# A minibinder for molybdopterin adenylyltransferase

The target, molybdopterin adenylyltransferase from Nitrospirota: MLQVAVIVVSSKIATGSETDTGRAALEQMVAEIPGKVALYEVVPDDRRAVAERLAAIADAGQADVILTIGGTGVRPTDWAPEATRDVVGKEIPGIGEAMRQESVKKVKTAMLSRGTAGIRGGTLIVNLPGSPRGAKDNLGVILPILEHTVEKIRKQTASHQR

The starting binder, 73 residues long: SEERERLRRELKRRAFKAVKEIAGDRITDEEADRVVDNFERHTPSALLDLGSSPERARRVIAAWVRAFLEEKQ

Co-folded model of the target and the binder:
């Protein structure tokens, strides 16, 4: 069963000026595969804070997959892809490409999304858009490959101990 | 448990001190309490890091202070 962490990147939610309405839908989607949301956090729109949370969760072995929600656009405060690049050893640009390719079929402004994915230790990190609709649609693109991807990451880690 | 709750209260006091140190006169005690409560509620594992990795936790707290101060503007 995949352990999934969700990190909402939003200063408005973090400070209480906006309500987080996307949690239930994400939890339901993760449950459609052998997975559960084991950790759900909110972090301000701050590159260093996002990077620190991603690294801390990955290094502690708290999740197989970390999904970030928000901070992927072109606003001056949007730093989730850069925070991800700061802490991963391998980037997986094809994940971001696949998500954008499907999203632009529904809405042209998806081409402005800068979401990416990468690996830190045994943990996959994927950036999703902040809107509830965008997060749901993009998660749907990657759900079919999450178990396989984590299995590949684990095989490299586990094979050394046989 | 009483021991876990005592630890939580101690870590919140450290978080409050950090908020006041970072923000100085730009934040009231009531506002600092709200920042700490939001930090605890939204990133509870980062609160625990104040005990084991104080510098890592302080960097996260600094971001929460900045987010609050920017919202006031």
């Amino acid at each position: 069963m995949l352990q999934v962490a969700v990190i909402v990147v939003s200063s408005k939610i973090a400070t209480g000026s906006e309500t987080d309405t996307g949690r239930a839908a994400l939890e339901q989607m993760v449950a459609e595969i052998p997975g559960k949301v084991a950790l759900y956090e909110v972090v301000p729109d701050d590159r260093r804070a996002v990077a620190e949370r991603l690294a801390a969760i990955a290094d502690a072995g708290q999740a197989d997959v970390i999904l970030t929600i928000g901070g992927t656009g072109v606003r001056p405060t949007d730093w989730a892809p850069e925070a991800t690049r700061d802490v991963v050893g391998k980037e997986i640009p094809g994940i971001g490409e696949a998500m954008r390719q499907e999203s632009v079929k529904k809405v042209k402004t998806a081409m402005l999304s800068r979401g990416t994915a990468g690996i830190r230790g045994g943990t996959l990190i994927v950036n999703l858009p902040g809107s509830p609709r965008g997060a749901k649609d993009n998660l749907g693109v990657i759900l079919p490959i999450l178990e396989h991807t984590v299995e590949k990451i684990r095989k490299q880690t586990a094979s050394h101990q046989r | 448990s009483e021991e876990r709750e005592r630890l939580r209260r101690e870590l919140k006091r450290r978080a409050f001190k950090a908020v006041k140190e970072i923000a100085g006169d730009r934040i009231t005690d009531e506002e600092a309490d709200r920042v700490v409560d939001n930090f605890e509620r939204h990133t509870p594992s980062a609160l625990l890091d104040l005990g084991s990795s104080p510098e890592r936790a302080r960097r996260v707290i600094a971001a929460w202070v900045r987010a609050f101060l920017e919202e006031k503007q």

The site on the target has a largely uncharged patch around A14, T15 and P44, a strand running through E41, V42 and V43, and a charged side formed by loop residue D46 and helix residues E52 and R53. The binder meets the strand with the end of helix 2, a short loop and helix 3, while its helix 4 stretches from target E52 to target P44.

Both structures and outcomes here are computed by a model, with no binding measured. Each mutant is built on and compared with the reference, the best design so far.

## Helix 3 and the neighboring end of helix 4

What follows from S to D at position 45, in helix 3, together with A to S at position 67, in helix 4?

Prediction: The mutant is strongly disfavored by the calculation. Binder S45 hydrogen bonds to target E41 and R53. Aspartate trades these bonds for one to target Q62 and puts a negative charge beside target E41. Position 67 rests against target P44 either way. Charge repulsion is a plausible cause, although the two edits are not separated.

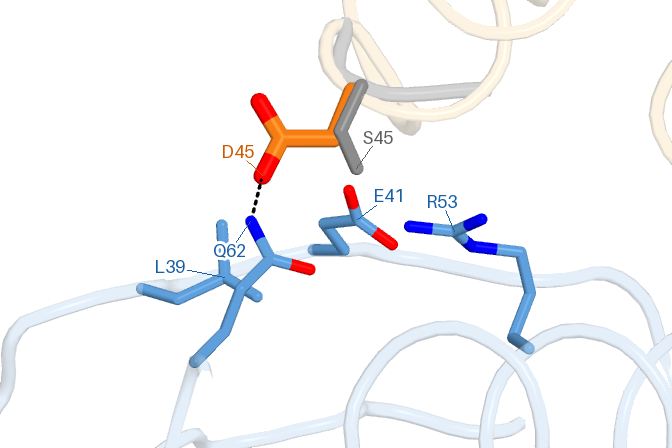
S to D at position 45, with the old side chain in gray, the new one in orange and target L39, E41, R53 and Q62 in blue. Dashes in these pictures mark polar contacts in a single prediction; a bond that most other predictions lack is treated as absent in the text.

How does A to E at position 46, in helix 3, fare?

Prediction: The edit is predicted to be neutral and is not kept. Alanine lies against target R53, and glutamate adds a salt bridge to that contact. Elsewhere some contacts form and others lapse, including that of binder V60 with target R53, so gains and losses may cancel.

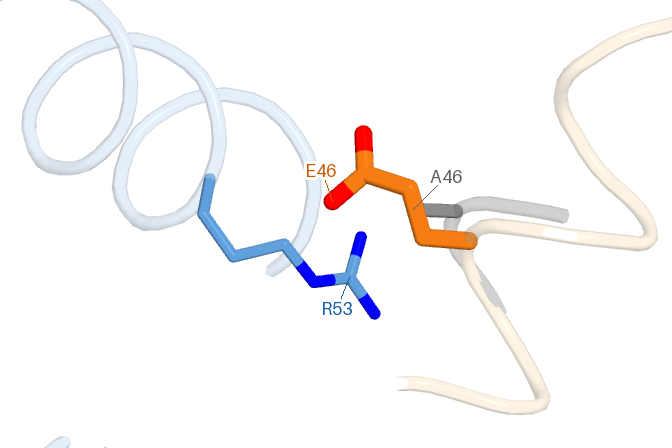
A to E at position 46, with target R53.

What about T to K at position 43, in the loop before helix 3?

Prediction: This mutant is far less likely to bind, by the model. Threonine sits against target E41, but with lysine the binder cannot be placed reliably, so there are no new contacts to interpret. A long, charged side chain may fit this short turn poorly, even with an acidic target residue nearby.

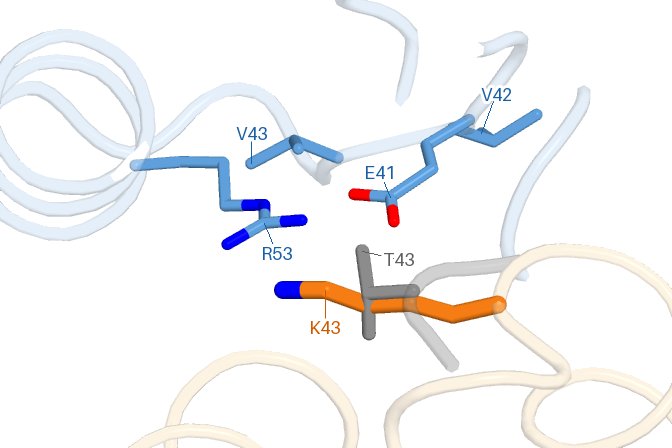
T to K at position 43, with target E41, V42, V43 and R53.

Does E to I at position 71, near the end of helix 4, matter?

Prediction: Predicted affinity is about the same, and the reference stands. Glutamate only grazes target T15 and S17, whereas isoleucine settles against T15. A nonpolar contact at this edge probably buries too little surface to count.

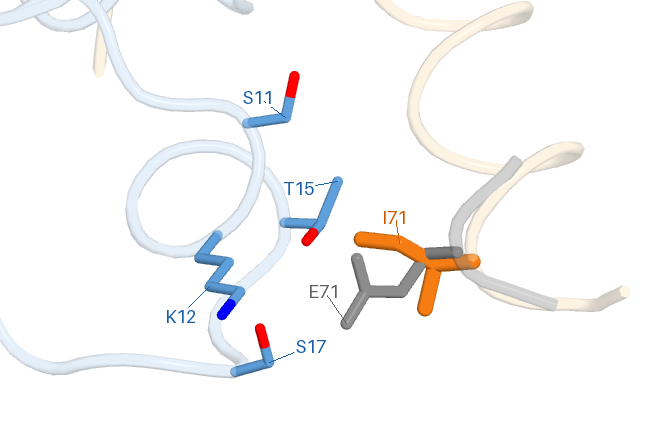
E to I at position 71, with target S11, K12, T15 and S17.

## The target's charged helix and adjoining loop

What happens with A to Y at position 46 plus R to I at position 56, early in helix 4?

Prediction: The pair is about level with the reference by the score and is set aside. Tyrosine leans on target R53, as alanine does. Isoleucine still touches target E52 but gives up arginine's salt bridge to it and the contact with target A56. Either that bridge is worth little or other changes offset its loss.

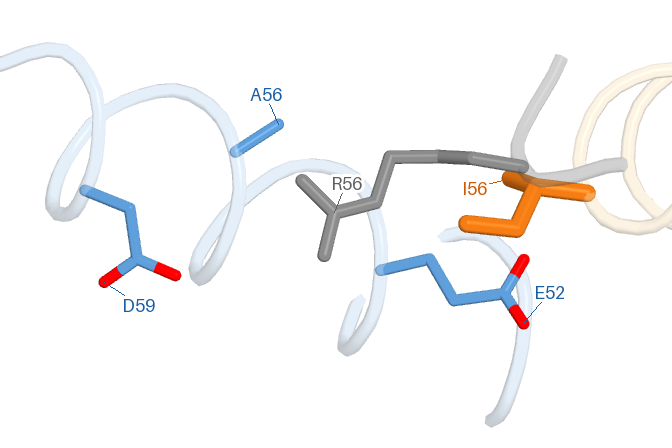
R to I at position 56, with target E52, A56 and D59.

How does helix 4 respond to A to L at position 63 with F to S at position 68?

Prediction: The combination is predicted to be strongly deleterious. Binder A63 fits against target D46 and A49, while F68 has no consistent target contact. The mutant yields no trustworthy arrangement of the complex. Leucine may crowd the interface, or losing phenylalanine may loosen the binder's own fold; this pair cannot tell us which.

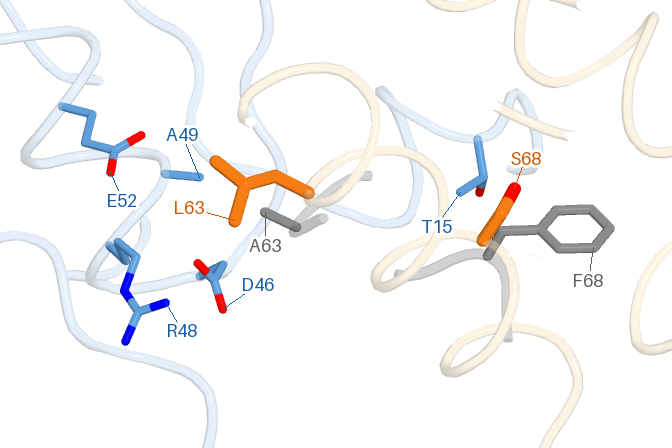
A to L at position 63 and F to S at position 68, with target T15, D46, R48, A49 and E52.

And A to Y at position 67, one helical turn beyond position 63?

Prediction: Predicted affinity is much lower, so the starting design remains the reference. Alanine's methyl group lies against target P44, and with tyrosine the model finds no convincing placement. The likely reason is that the helix passes too close to the target loop to admit an aromatic ring here.

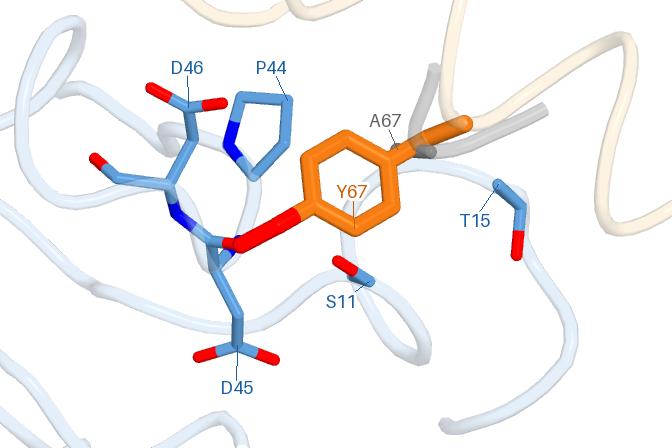
A to Y at position 67, with target S11, T15, P44, D45 and D46.

What does D to E at position 49, in helix 3, do?

Prediction: The calculation favors this mutant, which becomes the reference. Both acids form a salt bridge with target R53, so the contacts alone do not explain the gain. Glutamate's extra methylene may let the charges meet with less strain.

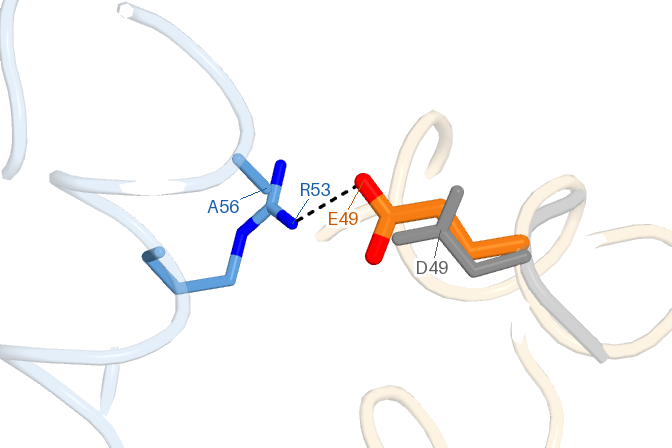
D to E at position 49, with target R53 and A56.

## Around target E41 and R53

With binder E49 in place, what comes of S to D at position 45 plus A to N at position 67?

Prediction: The mutant is far inferior by the score. Aspartate keeps a backbone hydrogen bond to target E41, touches target L39 and bonds to target Q62. However, it loses serine's side-chain bonds to target E41 and R53 and brings two acids together. Asparagine stays against target P44 and adds a hydrogen bond to target S11. Both mutants containing binder D45 fare badly, which casts suspicion on it without isolating it.

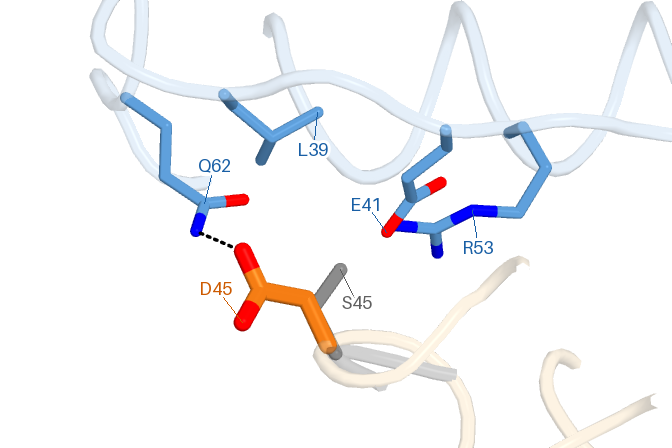
S to D at position 45, with target L39, E41, R53 and Q62.

What is the effect of V to A at position 60 with F to T at position 68, both in helix 4?

Prediction: The calculation has no clear preference, and neither edit is kept. Alanine loses valine's contact with target R53, while position 68 only brushes target T15 before and after. The salt bridge from binder R56 to target E52 also goes, and binder E71 gains a hydrogen bond to target S17. Since F68 is replaceable here, leucine at 63 becomes the likelier problem in the earlier pair, though threonine and serine need not behave alike.

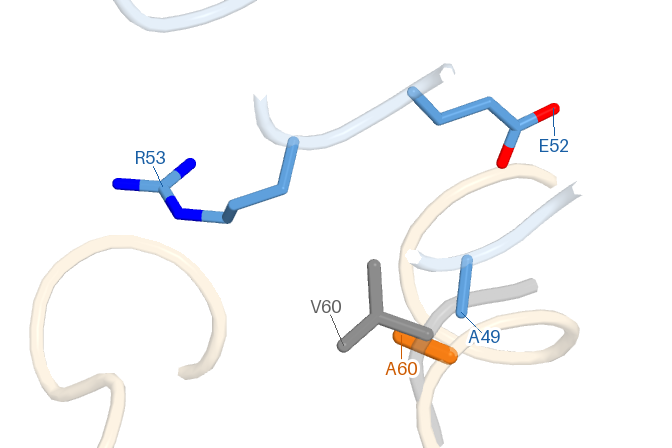
V to A at position 60, with target A49, E52 and R53.

Does E to D at position 55, in helix 4, shift the outcome?

Prediction: The edit is predicted to be neutral, leaving the reference in place. Neither side chain engages the target consistently, and the charge is conserved, so the interface presumably feels little difference.

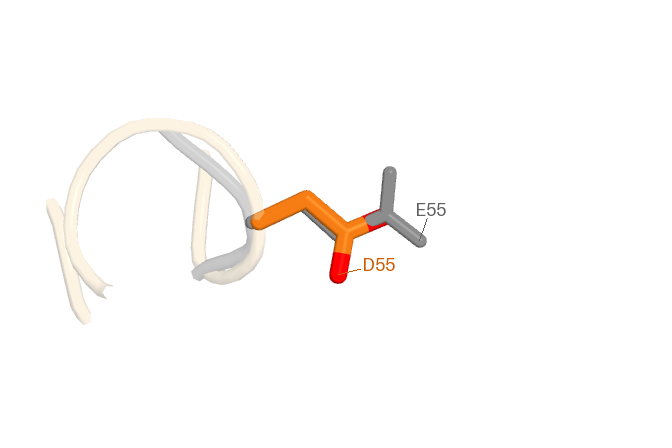
E to D at position 55, with no target residue near enough to draw.

How about S to T at position 45?

Prediction: By the model, this mutant is about as likely to bind, and serine stays. Threonine retains the side-chain hydrogen bonds to target E41 and R53, though not the backbone bond to E41. This suggests that the hydroxyl is the useful feature and that there is room for an added methyl group.

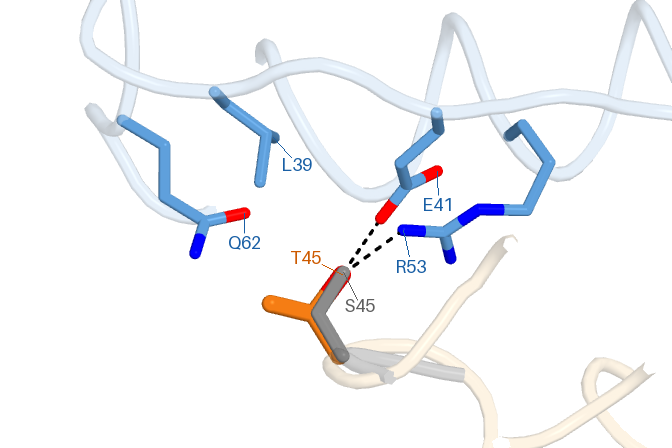
S to T at position 45, with target L39, E41, R53 and Q62.

## The patch around target A14, T15 and V42

What results from E to A at position 71?

Prediction: Predicted affinity hardly moves, and the edit is dropped. In the current reference glutamate rests against target T15, and alanine does the same. With isoleucine also tolerated earlier, this position appears to demand neither charge nor bulk.

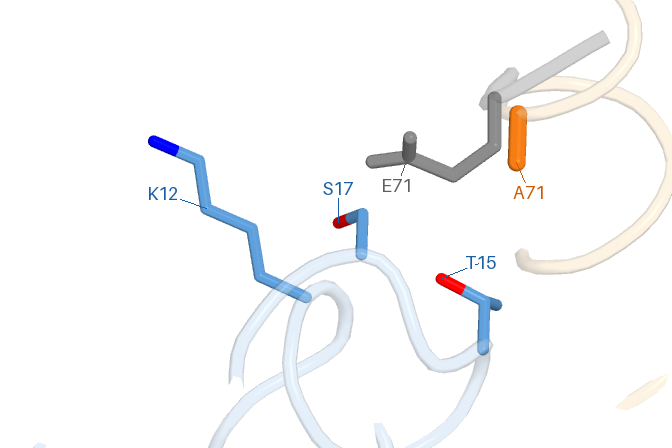
E to A at position 71, with target K12, T15 and S17.

Where does N to T at position 38, in helix 2, lead?

Prediction: The mutant is comparable by the score and is not carried forward. Asparagine skims target A14 and T15, and threonine skims only A14. Such glancing contacts probably contribute little.

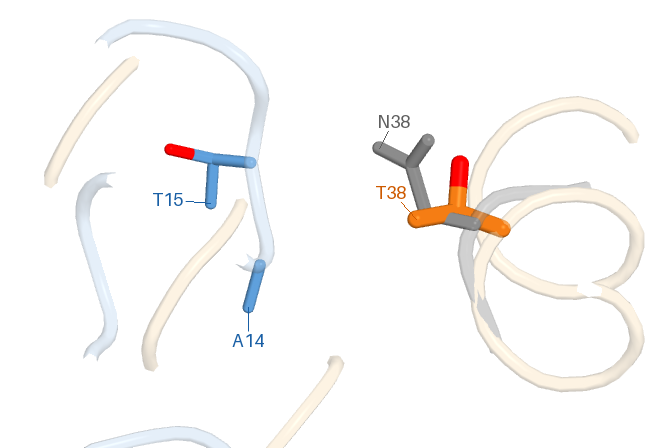
N to T at position 38, with target A14 and T15.

What happens with H to G at position 42, at the end of helix 2?

Prediction: The edit is predicted to be beneficial, and G42 joins E49 in the reference. Histidine lies against target A14 and V42, and its backbone hydrogen bonds to the backbone of V42. Glycine keeps only that bond, while binder T43 gains a contact with target V43. Glycine can adopt backbone angles that are awkward for other residues, which may ease the turn out of the helix and along the target strand.

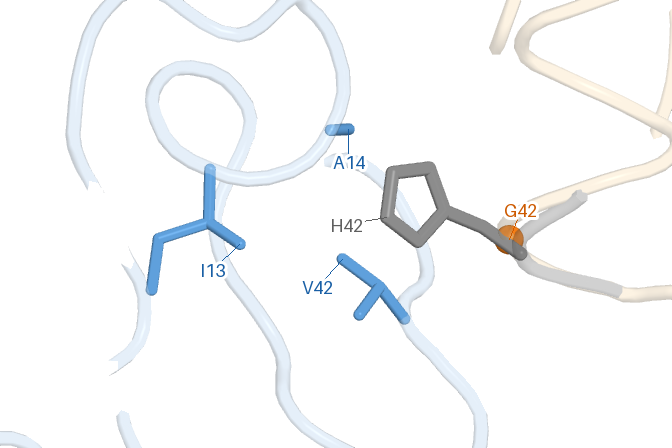
H to G at position 42, with target I13, A14 and V42.

How do K to R at position 17, in helix 1, and W to Y at position 64, in helix 4, fare together?

Prediction: Predicted affinity is higher, and both edits enter the reference. Position 17 makes no lasting target contact in either form. Tyrosine preserves tryptophan's packing against target A14 and P44 and adds a hydrogen bond to the backbone of target V42. Binder N38 and E71 also gain contacts with target T15 and S17, respectively, while binder T43 loses target V43. Tyrosine's hydroxyl offers an appealing explanation, but neither edit is tested alone.

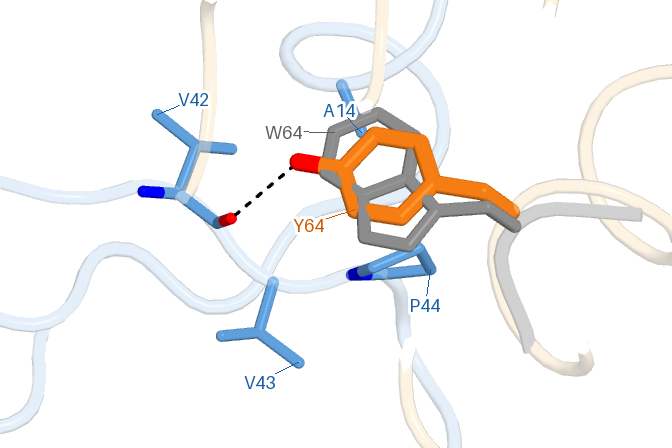
W to Y at position 64, with target A14, V42, V43 and P44.

## The rim near target E52

What does R to L at position 56 bring?

Prediction: The calculation neither favors nor disfavors it, so arginine stays. Binder R56 forms salt bridges with target E52 and D59 and touches target A56, but also sits near the positive target R120. Leucine makes only faint contact with target E52 and A56. Relief from repulsion may balance the lost bridges, and solvent-exposed ion pairs often contribute little.

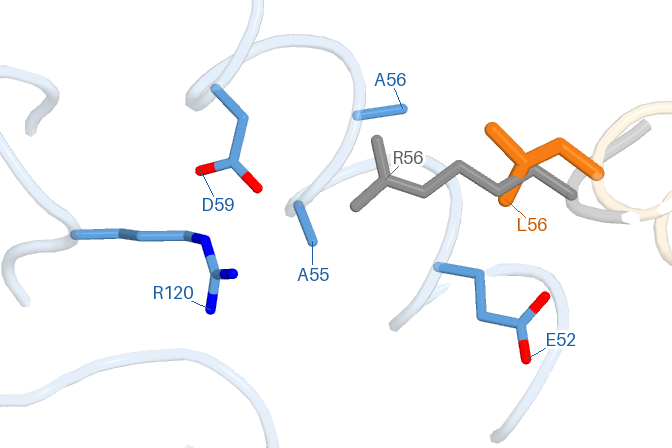
R to L at position 56, with target E52, A55, A56, D59 and R120.

## The whole interface

The best design carries K to R at position 17, H to G at position 42, D to E at position 49 and W to Y at position 64. It is far superior to the start by the score, and its interface is modelled with confidence.

Its sequence: SEERERLRRELKRRAFRAVKEIAGDRITDEEADRVVDNFERGTPSALLELGSSPERARRVIAAYVRAFLEEKQ

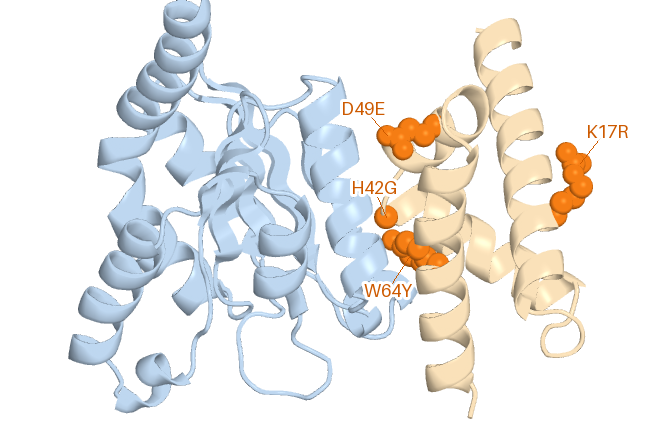
The final complex, with the target in pale blue, the binder in pale orange and side chains that differ from the start as orange spheres.

The predictions favor a binder that hydrogen bonds to the target strand and engages target R53. At the strand, they prefer glycine at binder position 42 and, as part of a paired edit, tyrosine at 64, both bonding to the backbone of target V42. They support a small hydroxyl side chain at binder position 45, serine or threonine, linking target E41 and R53, and they prefer glutamate to aspartate at 49 for the salt bridge to target R53.

Along helix 4, the favored designs keep alanines at 63 and 67 against the target loop. Binder R59 and R66 form salt bridges with target E52 and D46, though their importance is untested. Binder positions 38, 46, 55, 56, 60 and 71 accept the replacements tried with little predicted effect.

The predictions argue directly against lysine at binder position 43 and tyrosine at 67. On the evidence of paired edits, they also suggest avoiding bulk at 63 and a negative charge at 45, next to target E41.